# Fitting an antibody to a carboxymuconolactone decarboxylase family protein

The starting design is an antibody Fv, a pair of heavy and light variable domains, with no reliably predicted way of sitting on its target. That target is a carboxymuconolactone decarboxylase family protein from a Chloroflexota bacterium. All structures here, and the binding outcomes drawn from them, are computed rather than measured.

Target sequence: MPGEDRVEQGVRVTHRLWGRTRGEKAQKALETLNPRFREFVNQGFSLYTGSALDPKTRSLCTLAALIVLGHEEEVKLHVYGALNNGATQEEIEELLMQMSVYGGVPVAINAWAVARRVFAKYQRPDDLP

Starting design: VH: QVQLQQSGAELVRPGTSVKISCKASGYTFTSSYLGWVKQRPGHGLEWIGDIFPFDGDTNYNEKFKGKATLTADTSSSTAYMQLSSLTSEDSAVYFCATDYNSDTYWGQGTTLTVSS VL: DIQMTQSSSSFSVSLGDRTTITCKASEDVGFDYAWFQQKPGNAPRLLISGFGKLQTGVPSRFSGSGSGKDYTLSITSLQTEDVATYYCQQDYSKVITFGGGTKLEIK

The predicted pose of the binder on its target:
Amino acid sequence: MPGEDRVEQGVRVTHRLWGRTRGEKAQKALETLNPRFREFVNQGFSLYTGSALDPKTRSLCTLAALIVLGHEEEVKLHVYGALNNGATQEEIEELLMQMSVYGGVPVAINAWAVARRVFAKYQRPDDLP
Amino acid sequence: QVQLQQSGAELVRPGTSVKISCKASGYTFTSSYLGWVKQRPGHGLEWIGDIFPFDGDTNYNEKFKGKATLTADTSSSTAYMQLSSLTSEDSAVYFCATDYNSDTYWGQGTTLTVSS
Amino acid sequence: DIQMTQSSSSFSVSLGDRTTITCKASEDVGFDYAWFQQKPGNAPRLLISGFGKLQTGVPSRFSGSGSGKDYTLSITSLQTEDVATYYCQQDYSKVITFGGGTKLEIK
């Protein structure tokens, strides 16, 4: 099956981003929406396994796009994922400052408010691979 | 040690306003959202809204917009909730709460009685 | 707003029994749910954060789980100190909501 190894790689990336429990919940939600779309999304996540950028760097790149585009629910998920991939609060806050230059101050402020709620509640999951 | 100390019980007339305080200690007051929750006897918990004291950023439950006003005084590490146009339905216990260091800390509650 | 529904407002359970309290969300709230315990005259206490993480000092007989829109709190061996009202919460959206509460009593 074309893309099957990449689909499994993508699934493992979601477990690394959010822990096995939350990653599997996301997988079940995608399956319920559309199984073919779930495969496509996981092929996209498999890009995190490339050797040129480490997972932390990839999470920060993903966050940059989500902040600028104003996708606040996705910012929430990927701030949590970035922390699990070894980003610090200080690094994520510097990213927010940097993205205010490219996405505008209001979008960065909104994303920052989301990030602050994640920082306050953050507990590293004990089911990371 | 995180503590949230609320002001004392209030007995007020309908149509008036009241301001309840929540004094914070044991953590950096400006760096965490501080929220307010309403509980009527025999009823559940209702989230009213919260405030980020550093910049005054607020979020409100739509039910409480126009009813509740949240403010913070960073110099005294004290959050305030003002309730306006009071009715008997505002009689409740009100809690402040904050998420800090992966836990939730609550004030002791302030009982508000609105009676004619 | 996301509604959190606890269909049982109260029920009685024998000491030592397993019990389960349920909460249904109007939307899938992902990992952004919590369970609180409240005893009469006290403020609520956080028991379970998202994905079933027990807070420090909470007995291991408590556990939480979620699937789709359905969230549960389980107590495997009920003790006298577990008599309380239990609330689910979501903070997936900017507007936080609680379930209506489930009061747990001993037979």

Binder residues carry H: for the heavy chain or L: for the light chain, and target residues have no prefix. Numbering runs sequentially along each chain. The CDRs are the antibody's binding loops.

## 1. What do H:Phe52Tyr, H:Asp57Phe and L:Lys94His do?

Prediction: The variant ranks far better than the start and becomes the current lead.

A defined pose appears. In CDR-H2, H:Tyr52 rests against Arg116 and H:Phe57 against Ala113, both in a target helix. L:His94 in CDR-L3 makes no consistent contact, so the heavy-chain rings are the likelier contributors.

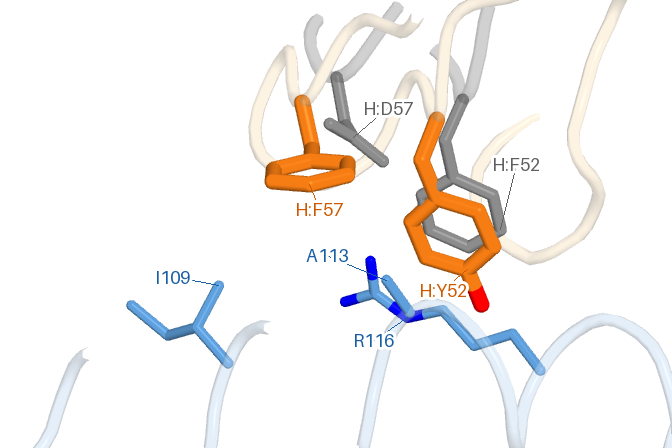
H:Asp57Phe and H:Phe52Tyr near Ile109, Ala113 and Arg116, with old side chains gray, new ones orange and target residues blue. Throughout, dashed lines are the polar contacts of just the one model drawn; the text counts only contacts that most of the models share.

## 2. What comes of H:Asn101Lys, L:Phe51Trp, L:Tyr92His and L:His94Lys?

Prediction: This is a better predicted binder, and all four substitutions carry forward.

In CDR-L2, L:Phe51 lies against Tyr80 and Lys121. The larger tryptophan instead covers Trp18, Arg22, Leu77 and Tyr80 and adds a backbone hydrogen bond to Arg22, plausibly suiting this largely hydrophobic patch. In CDR-H3, H:Lys101 turns a glancing contact with Ala120 into a hydrogen bond between backbones. L:His92 stays against Glu73, while L:Lys94 only grazes Glu72.

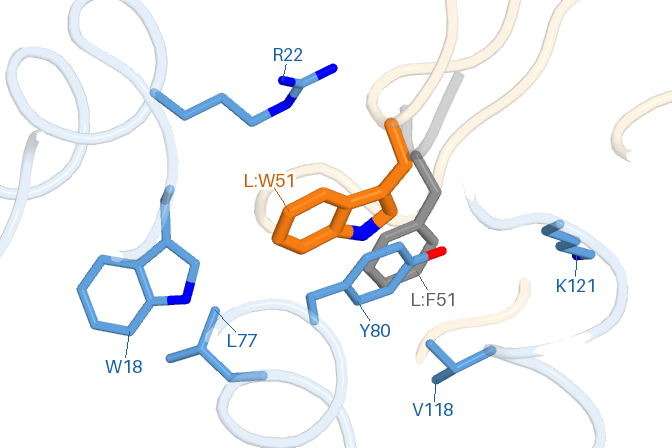
L:Phe51Trp among Trp18, Arg22, Leu77, Tyr80 and Lys121.

## 3. How do H:Tyr33Phe and L:Trp51Ala fare?

Prediction: They rank far worse than the current lead.

No reliable pose remains. Phenylalanine lacks the hydroxyl with which H:Tyr33, in CDR-H1, bonds to the Ala113 backbone, and alanine cannot cover the tryptophan's patch. Either loss could matter.

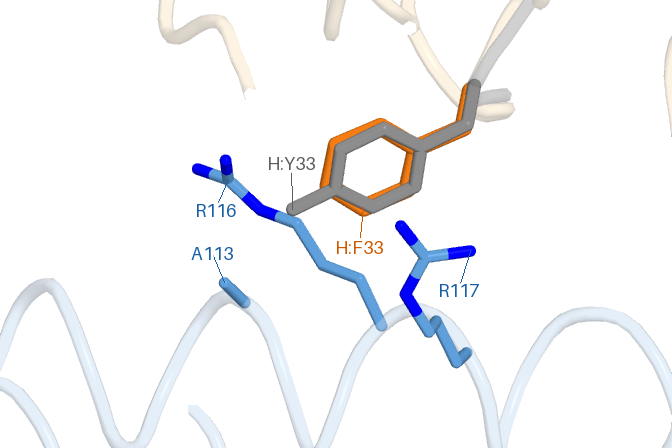
H:Tyr33Phe beside Ala113, Arg116 and Arg117.

## 4. What about H:Tyr52Glu, H:Phe57Tyr and H:Ser102Phe?

Prediction: The set is predicted to weaken binding greatly.

The binder's placement becomes uncertain. Glutamate removes the ring lying on Arg116, and phenylalanine may crowd the spot where the H:Ser102 backbone bonds to Ala120.

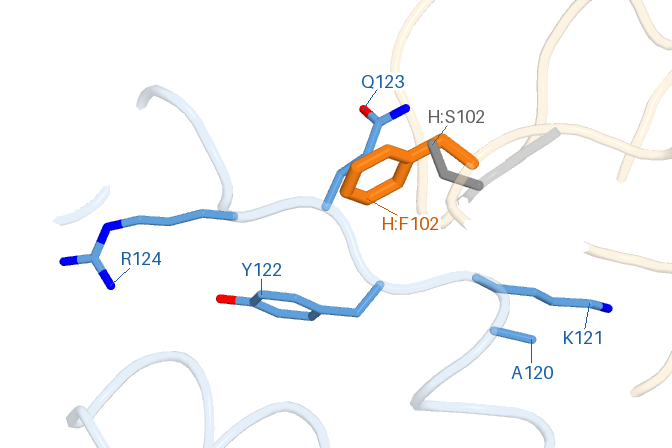
H:Ser102Phe, laid onto the current lead's pose, near Ala120 through Arg124.

## 5. What follows from H:Phe57Leu, H:Tyr100Arg and L:Asp91Asn?

Prediction: The result is a much poorer predicted binder.

L:Asp91 in CDR-L3 forms salt bridges with Lys76 and Lys121, whereas neutral asparagine offers only a hydrogen bond to Lys121. The missing charge may be costly, even though L:Asp32 now pairs with Lys121. H:Leu57 loosens the contact with Ala113, and H:Arg100, like the tyrosine, merely brushes Ala120.

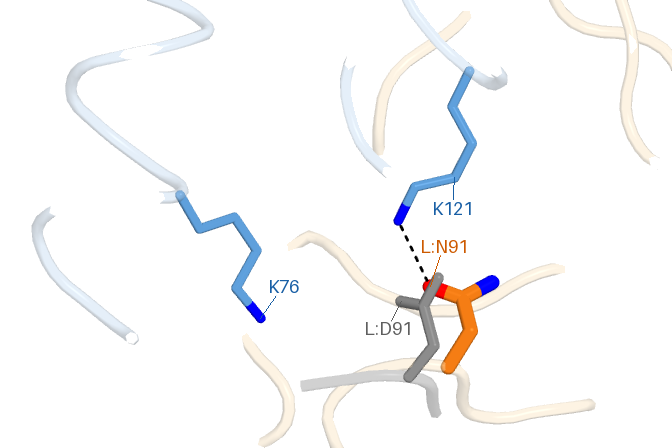
L:Asp91Asn with Lys76 and Lys121.

## 6. How do H:Tyr33Trp, H:Asp50Glu, L:Phe31Asp and L:Gly50Gln compare?

Prediction: This combination ranks far below the current lead.

With no dependable pose, the cause is unclear. H:Tyr33 and H:Asp50 both meet Arg117, where bigger replacements may fit badly. In CDR-L1, aspartate removes a ring that rests on Arg22 and Lys25, while L:Gln50 adds bulk at a backbone contact with Arg22.

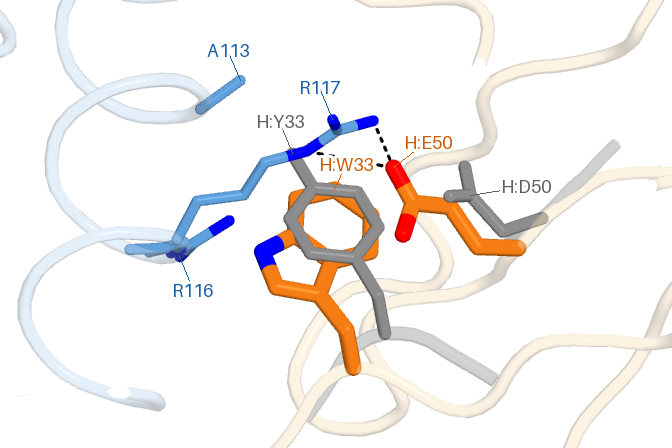
H:Tyr33Trp and H:Asp50Glu near Ala113, Arg116 and Arg117.

## 7. What happens with H:Asp55Glu and H:Ser102Gly?

Prediction: The pair is predicted to strengthen binding, and the variant becomes the current lead.

H:Glu55 in CDR-H2 keeps the salt bridge to Arg116, and H:Gly102 keeps the backbone bond to Ala120. H:Tyr52 gains a hydrogen bond to Arg116, while H:Tyr33 and H:Phe57 let go of Ala113, and L:Glu27 no longer sits near the like-charged Glu73. The longer acid may position Arg116 better, or glycine may relax CDR-H3.

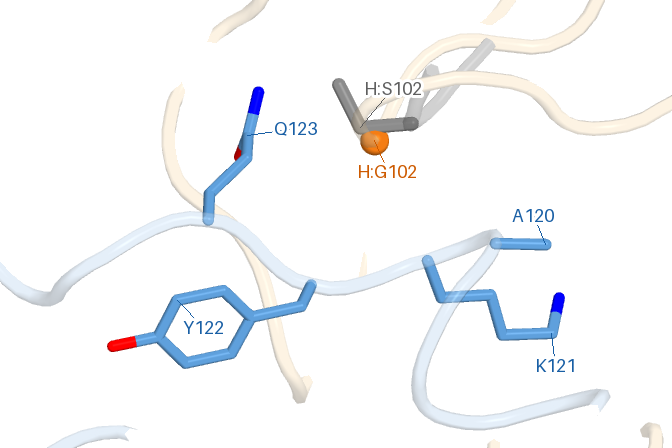
H:Ser102Gly alongside Ala120 through Gln123.

## 8. What do H:Tyr33Gly, H:Glu55Tyr, H:Lys101Leu and L:Gly50Ser change?

Prediction: The design ranks far worse.

H:Gly33 loses touch with Arg117. H:Tyr55 trades the Arg116 salt bridge for contact with Trp112, and H:Tyr52 loses its hydrogen bond to Arg116. H:Leu101 preserves the backbone bond to Ala120, and L:Ser50 bonds to Lys121 instead of Arg22. A looser hold on the arginines is a likely cause.

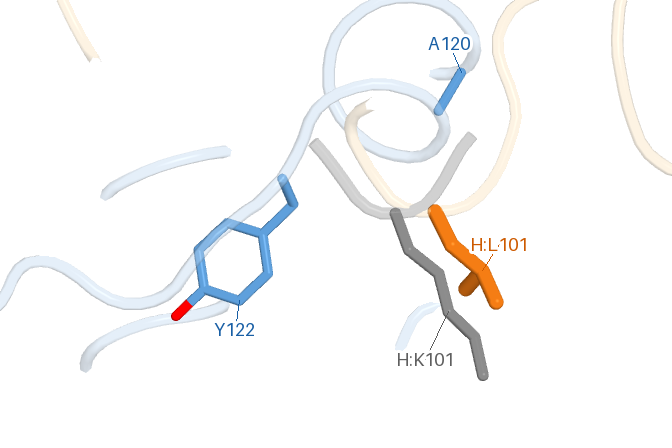
H:Lys101Leu near Ala120 and Tyr122.

## 9. Where do H:Tyr33Met, H:Lys101Ile, L:Phe31Tyr and L:Gly50Arg take the design?

Prediction: Much weaker binding is expected.

The complex has no trustworthy arrangement to inspect. L:Arg50 would put bulk and positive charge near Arg22, and H:Met33 removes the ring on Arg117, but the other two substitutions could also contribute.

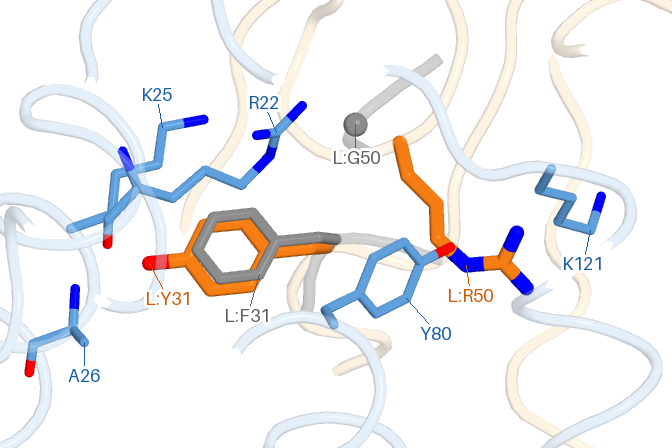
L:Gly50Arg and L:Phe31Tyr, laid onto the current lead's pose, near Arg22, Lys25, Tyr80 and Lys121.

## 10. What is the effect of H:Tyr52Phe, H:Gly102Ser and L:Trp51Phe?

Prediction: These returns to starting residues give a far poorer predicted binder.

H:Phe52 still lies on Arg116 but has no hydroxyl to bond with it. L:Phe51 retains Tyr80 and loses Arg22 and Leu77. H:Ser102 adds contact with Lys121 and Gln123, apparently without compensating. The particular ring seems to matter, beyond simply being aromatic.

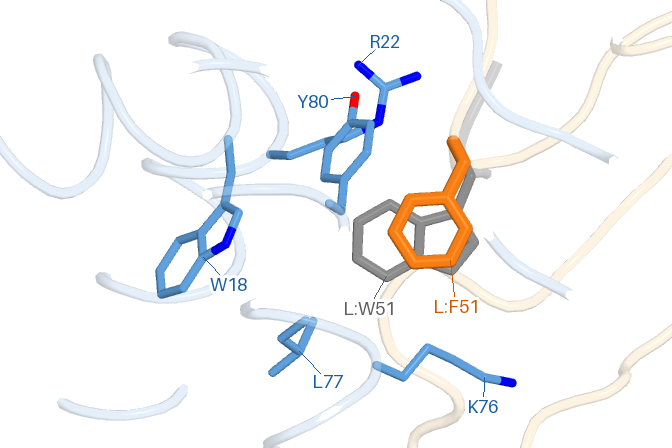
L:Trp51Phe among Trp18, Arg22, Lys76, Leu77 and Tyr80.

## 11. How do H:Asp99His, L:Phe31Glu, L:Asp91Tyr and L:His92Asn perform?

Prediction: They rank far worse than the current lead.

No clear pose emerges. H:Asp99 in CDR-H3 and L:Asp91 both pair with Lys121, so replacing them probably leaves its charge poorly matched. The rings that meet Arg22, Lys25 and Glu73 from L:Phe31 and L:His92 are also gone.

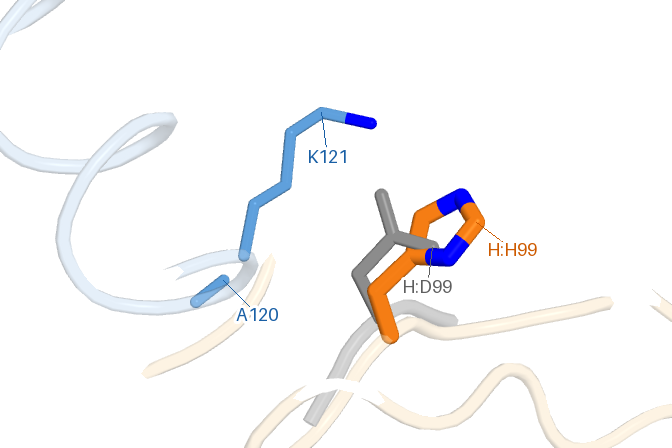
H:Asp99His, laid onto the current lead's pose, beside Ala120 and Lys121.

## 12. What results from H:Gly102Ala, L:Trp51Ala and L:His92Arg?

Prediction: Binding is predicted to weaken sharply.

L:Ala51 makes no lasting contact where tryptophan spans Arg22, Leu77 and Tyr80. Arg116 also loses its bonds to H:Tyr52 and H:Glu55. L:Arg92 gains a salt bridge with Glu73 and H:Ala102 reaches Gln123, but the losses appear to dominate.

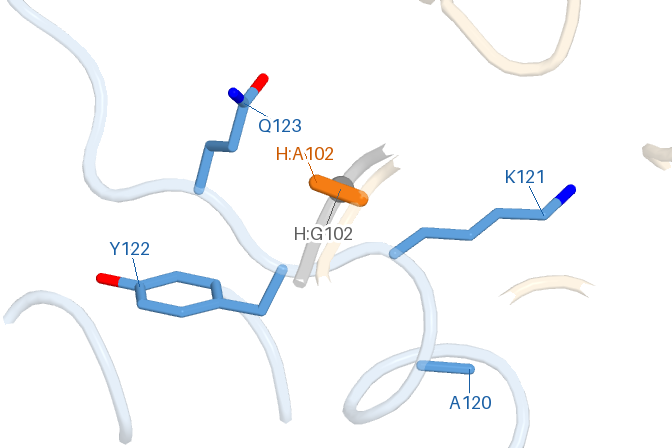
H:Gly102Ala next to Ala120 through Gln123.

## 13. What do H:Tyr33Phe and L:Trp51Ala do in the current lead?

Prediction: As in trial 3, the pair ranks far worse.

This time there is a pose to read. H:Phe33 keeps the contact with Arg117, whereas L:Ala51 only skims Thr21 and Arg22. Its neighbors L:Gly50, L:Gly52 and L:Lys53 lose their backbone hydrogen bonds to the target, suggesting that tryptophan helps seat the whole loop.

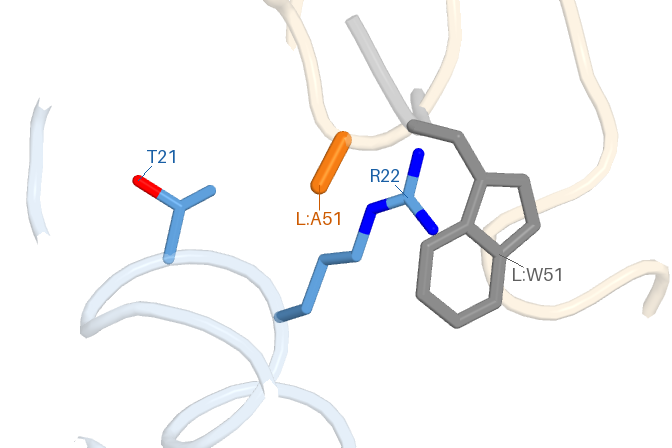
L:Trp51Ala near Thr21 and Arg22, with the old binder laid onto the new pose.

## 14. How about L:Gly52Gln, L:Gln55Leu and L:His92Met?

Prediction: This is a poorer predicted binder.

In CDR-L2, L:Gln52 keeps its backbone bond to Arg22 and adds a bond to the Lys121 backbone, while L:Leu55, like the glutamine, hardly reaches Gln123. L:Met92 makes less contact with Glu73, and L:Lys53 loses its bond to Gln123. Other hydrogen bonds appear, so the contacts do not clearly explain the decline.

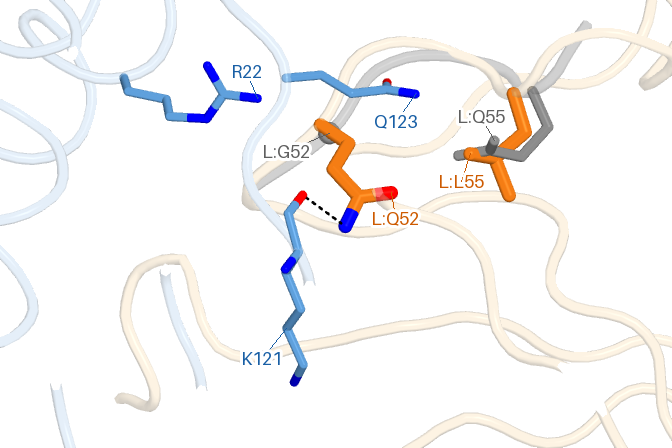
L:Gly52Gln and L:Gln55Leu with Arg22, Lys121 and Gln123.

## 15. What do H:Gly102Val and L:Phe31Tyr bring?

Prediction: The variant falls far below the current lead.

It cannot be placed with confidence. Branched valine may hinder the backbone's approach to Ala120, or the added hydroxyl may disturb the ring's fit against Arg22 and Lys25.

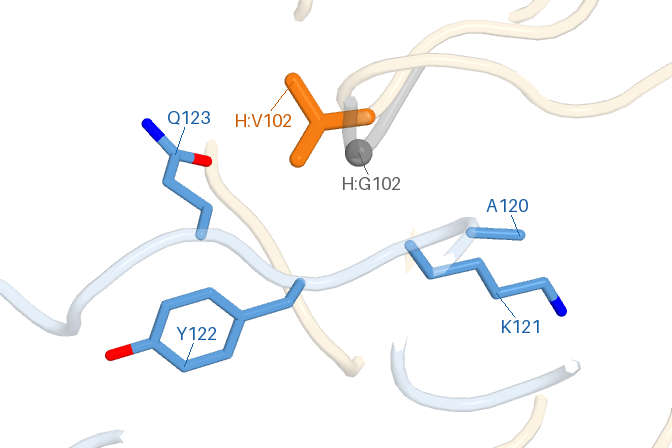
H:Gly102Val beside Ala120 through Gln123.

## 16. How does the design respond to H:Tyr33Ser, H:Tyr52Asp and H:Gly102Ala?

Prediction: Modelled binding is much weaker.

H:Asp52 forms a salt bridge with Arg116, but the bridges from H:Glu55 to Arg116 and from H:Asp50 to Arg117 disappear. H:Ser33 no longer reaches Arg117, while H:Ala102 keeps the Ala120 bond. A new charge pair seems a poor exchange for the tyrosine rings.

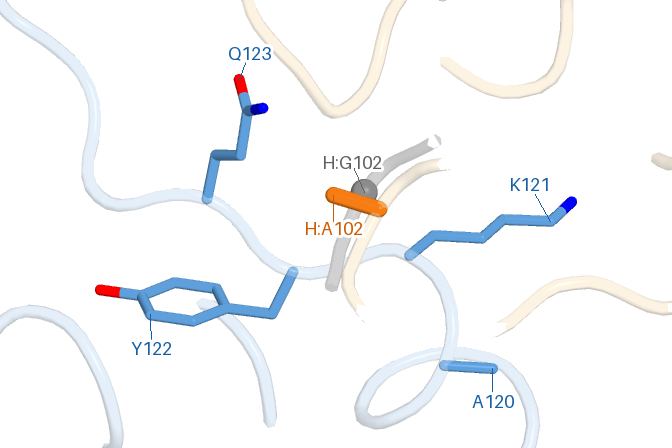
H:Gly102Ala with Ala120, Lys121, Tyr122 and Gln123.

## 17. What comes of H:Asp50Tyr, H:Tyr52Glu and L:Gly50Glu?

Prediction: Together they rank far worse.

The pose shifts. H:Tyr50 gives up the Arg117 salt bridge, and H:Glu52 replaces the ring contact on Arg116 with a charge pair. L:Glu50 keeps its backbone bond to Arg22, but L:Gly52 and L:Lys53 lose theirs to Arg22 and Gln123. Placement of acids appears to matter more than overall charge.

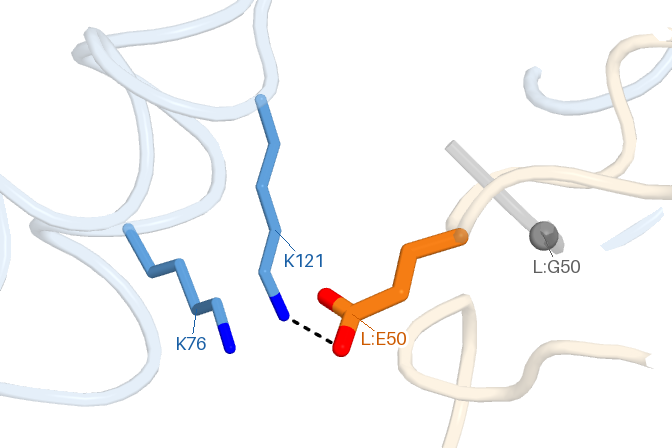
L:Gly50Glu near Lys76 and Lys121.

## What this target wants from a binder

The best design comes from trial 7 and ranks far better than the start, with a confidently predicted interface. It carries H:Phe52Tyr, H:Asp55Glu, H:Asp57Phe, H:Asn101Lys, H:Ser102Gly, L:Phe51Trp and L:Tyr92His.

Final design: VH: QVQLQQSGAELVRPGTSVKISCKASGYTFTSSYLGWVKQRPGHGLEWIGDIYPFEGFTNYNEKFKGKATLTADTSSSTAYMQLSSLTSEDSAVYFCATDYKGDTYWGQGTTLTVSS VL: DIQMTQSSSSFSVSLGDRTTITCKASEDVGFDYAWFQQKPGNAPRLLISGWGKLQTGVPSRFSGSGSGKDYTLSITSLQTEDVATYYCQQDHSKVITFGGGTKLEIK

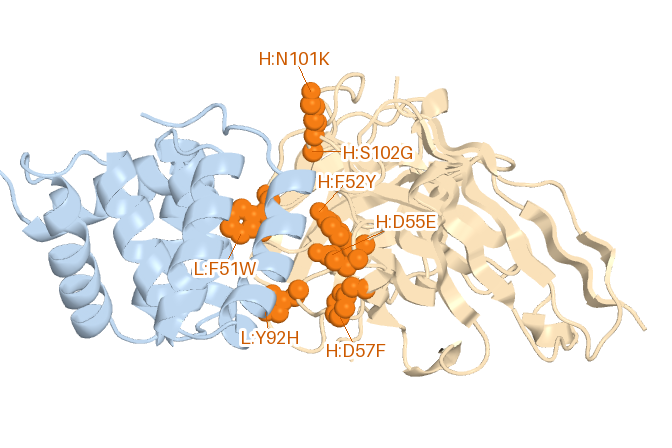
The final complex, with the target pale blue, the binder pale orange and side chains that differ from the start as orange spheres.

Every trial combines substitutions, so preferences at single positions are inferences. The predictions favor aromatic rings paired with well-placed acids against this positively charged surface. H:Tyr33 and H:Asp50 hold Arg117, while H:Tyr52 and H:Glu55 hold Arg116. H:Asp99 and L:Asp91 pair with Lys121, and L:Asp32 with Lys76.

On the light chain, they favor the broad ring of L:Trp51 over Arg22, Leu77 and Tyr80, flanked by glycines whose backbones bond to Arg22. L:Phe31 rests on Arg22 and Lys25, L:His92 meets Glu73, and L:Lys53 pairs with Asp126. In CDR-H3, H:Lys101 and H:Gly102 bond to Ala120 through their backbones, and a minimal residue looks preferable at the latter position.

The predictions argue against shrinking L:Trp51, replacing H:Tyr33 or H:Tyr52, neutralizing the paired acids, or adding bulk at the interface glycines, even when the change creates a new contact.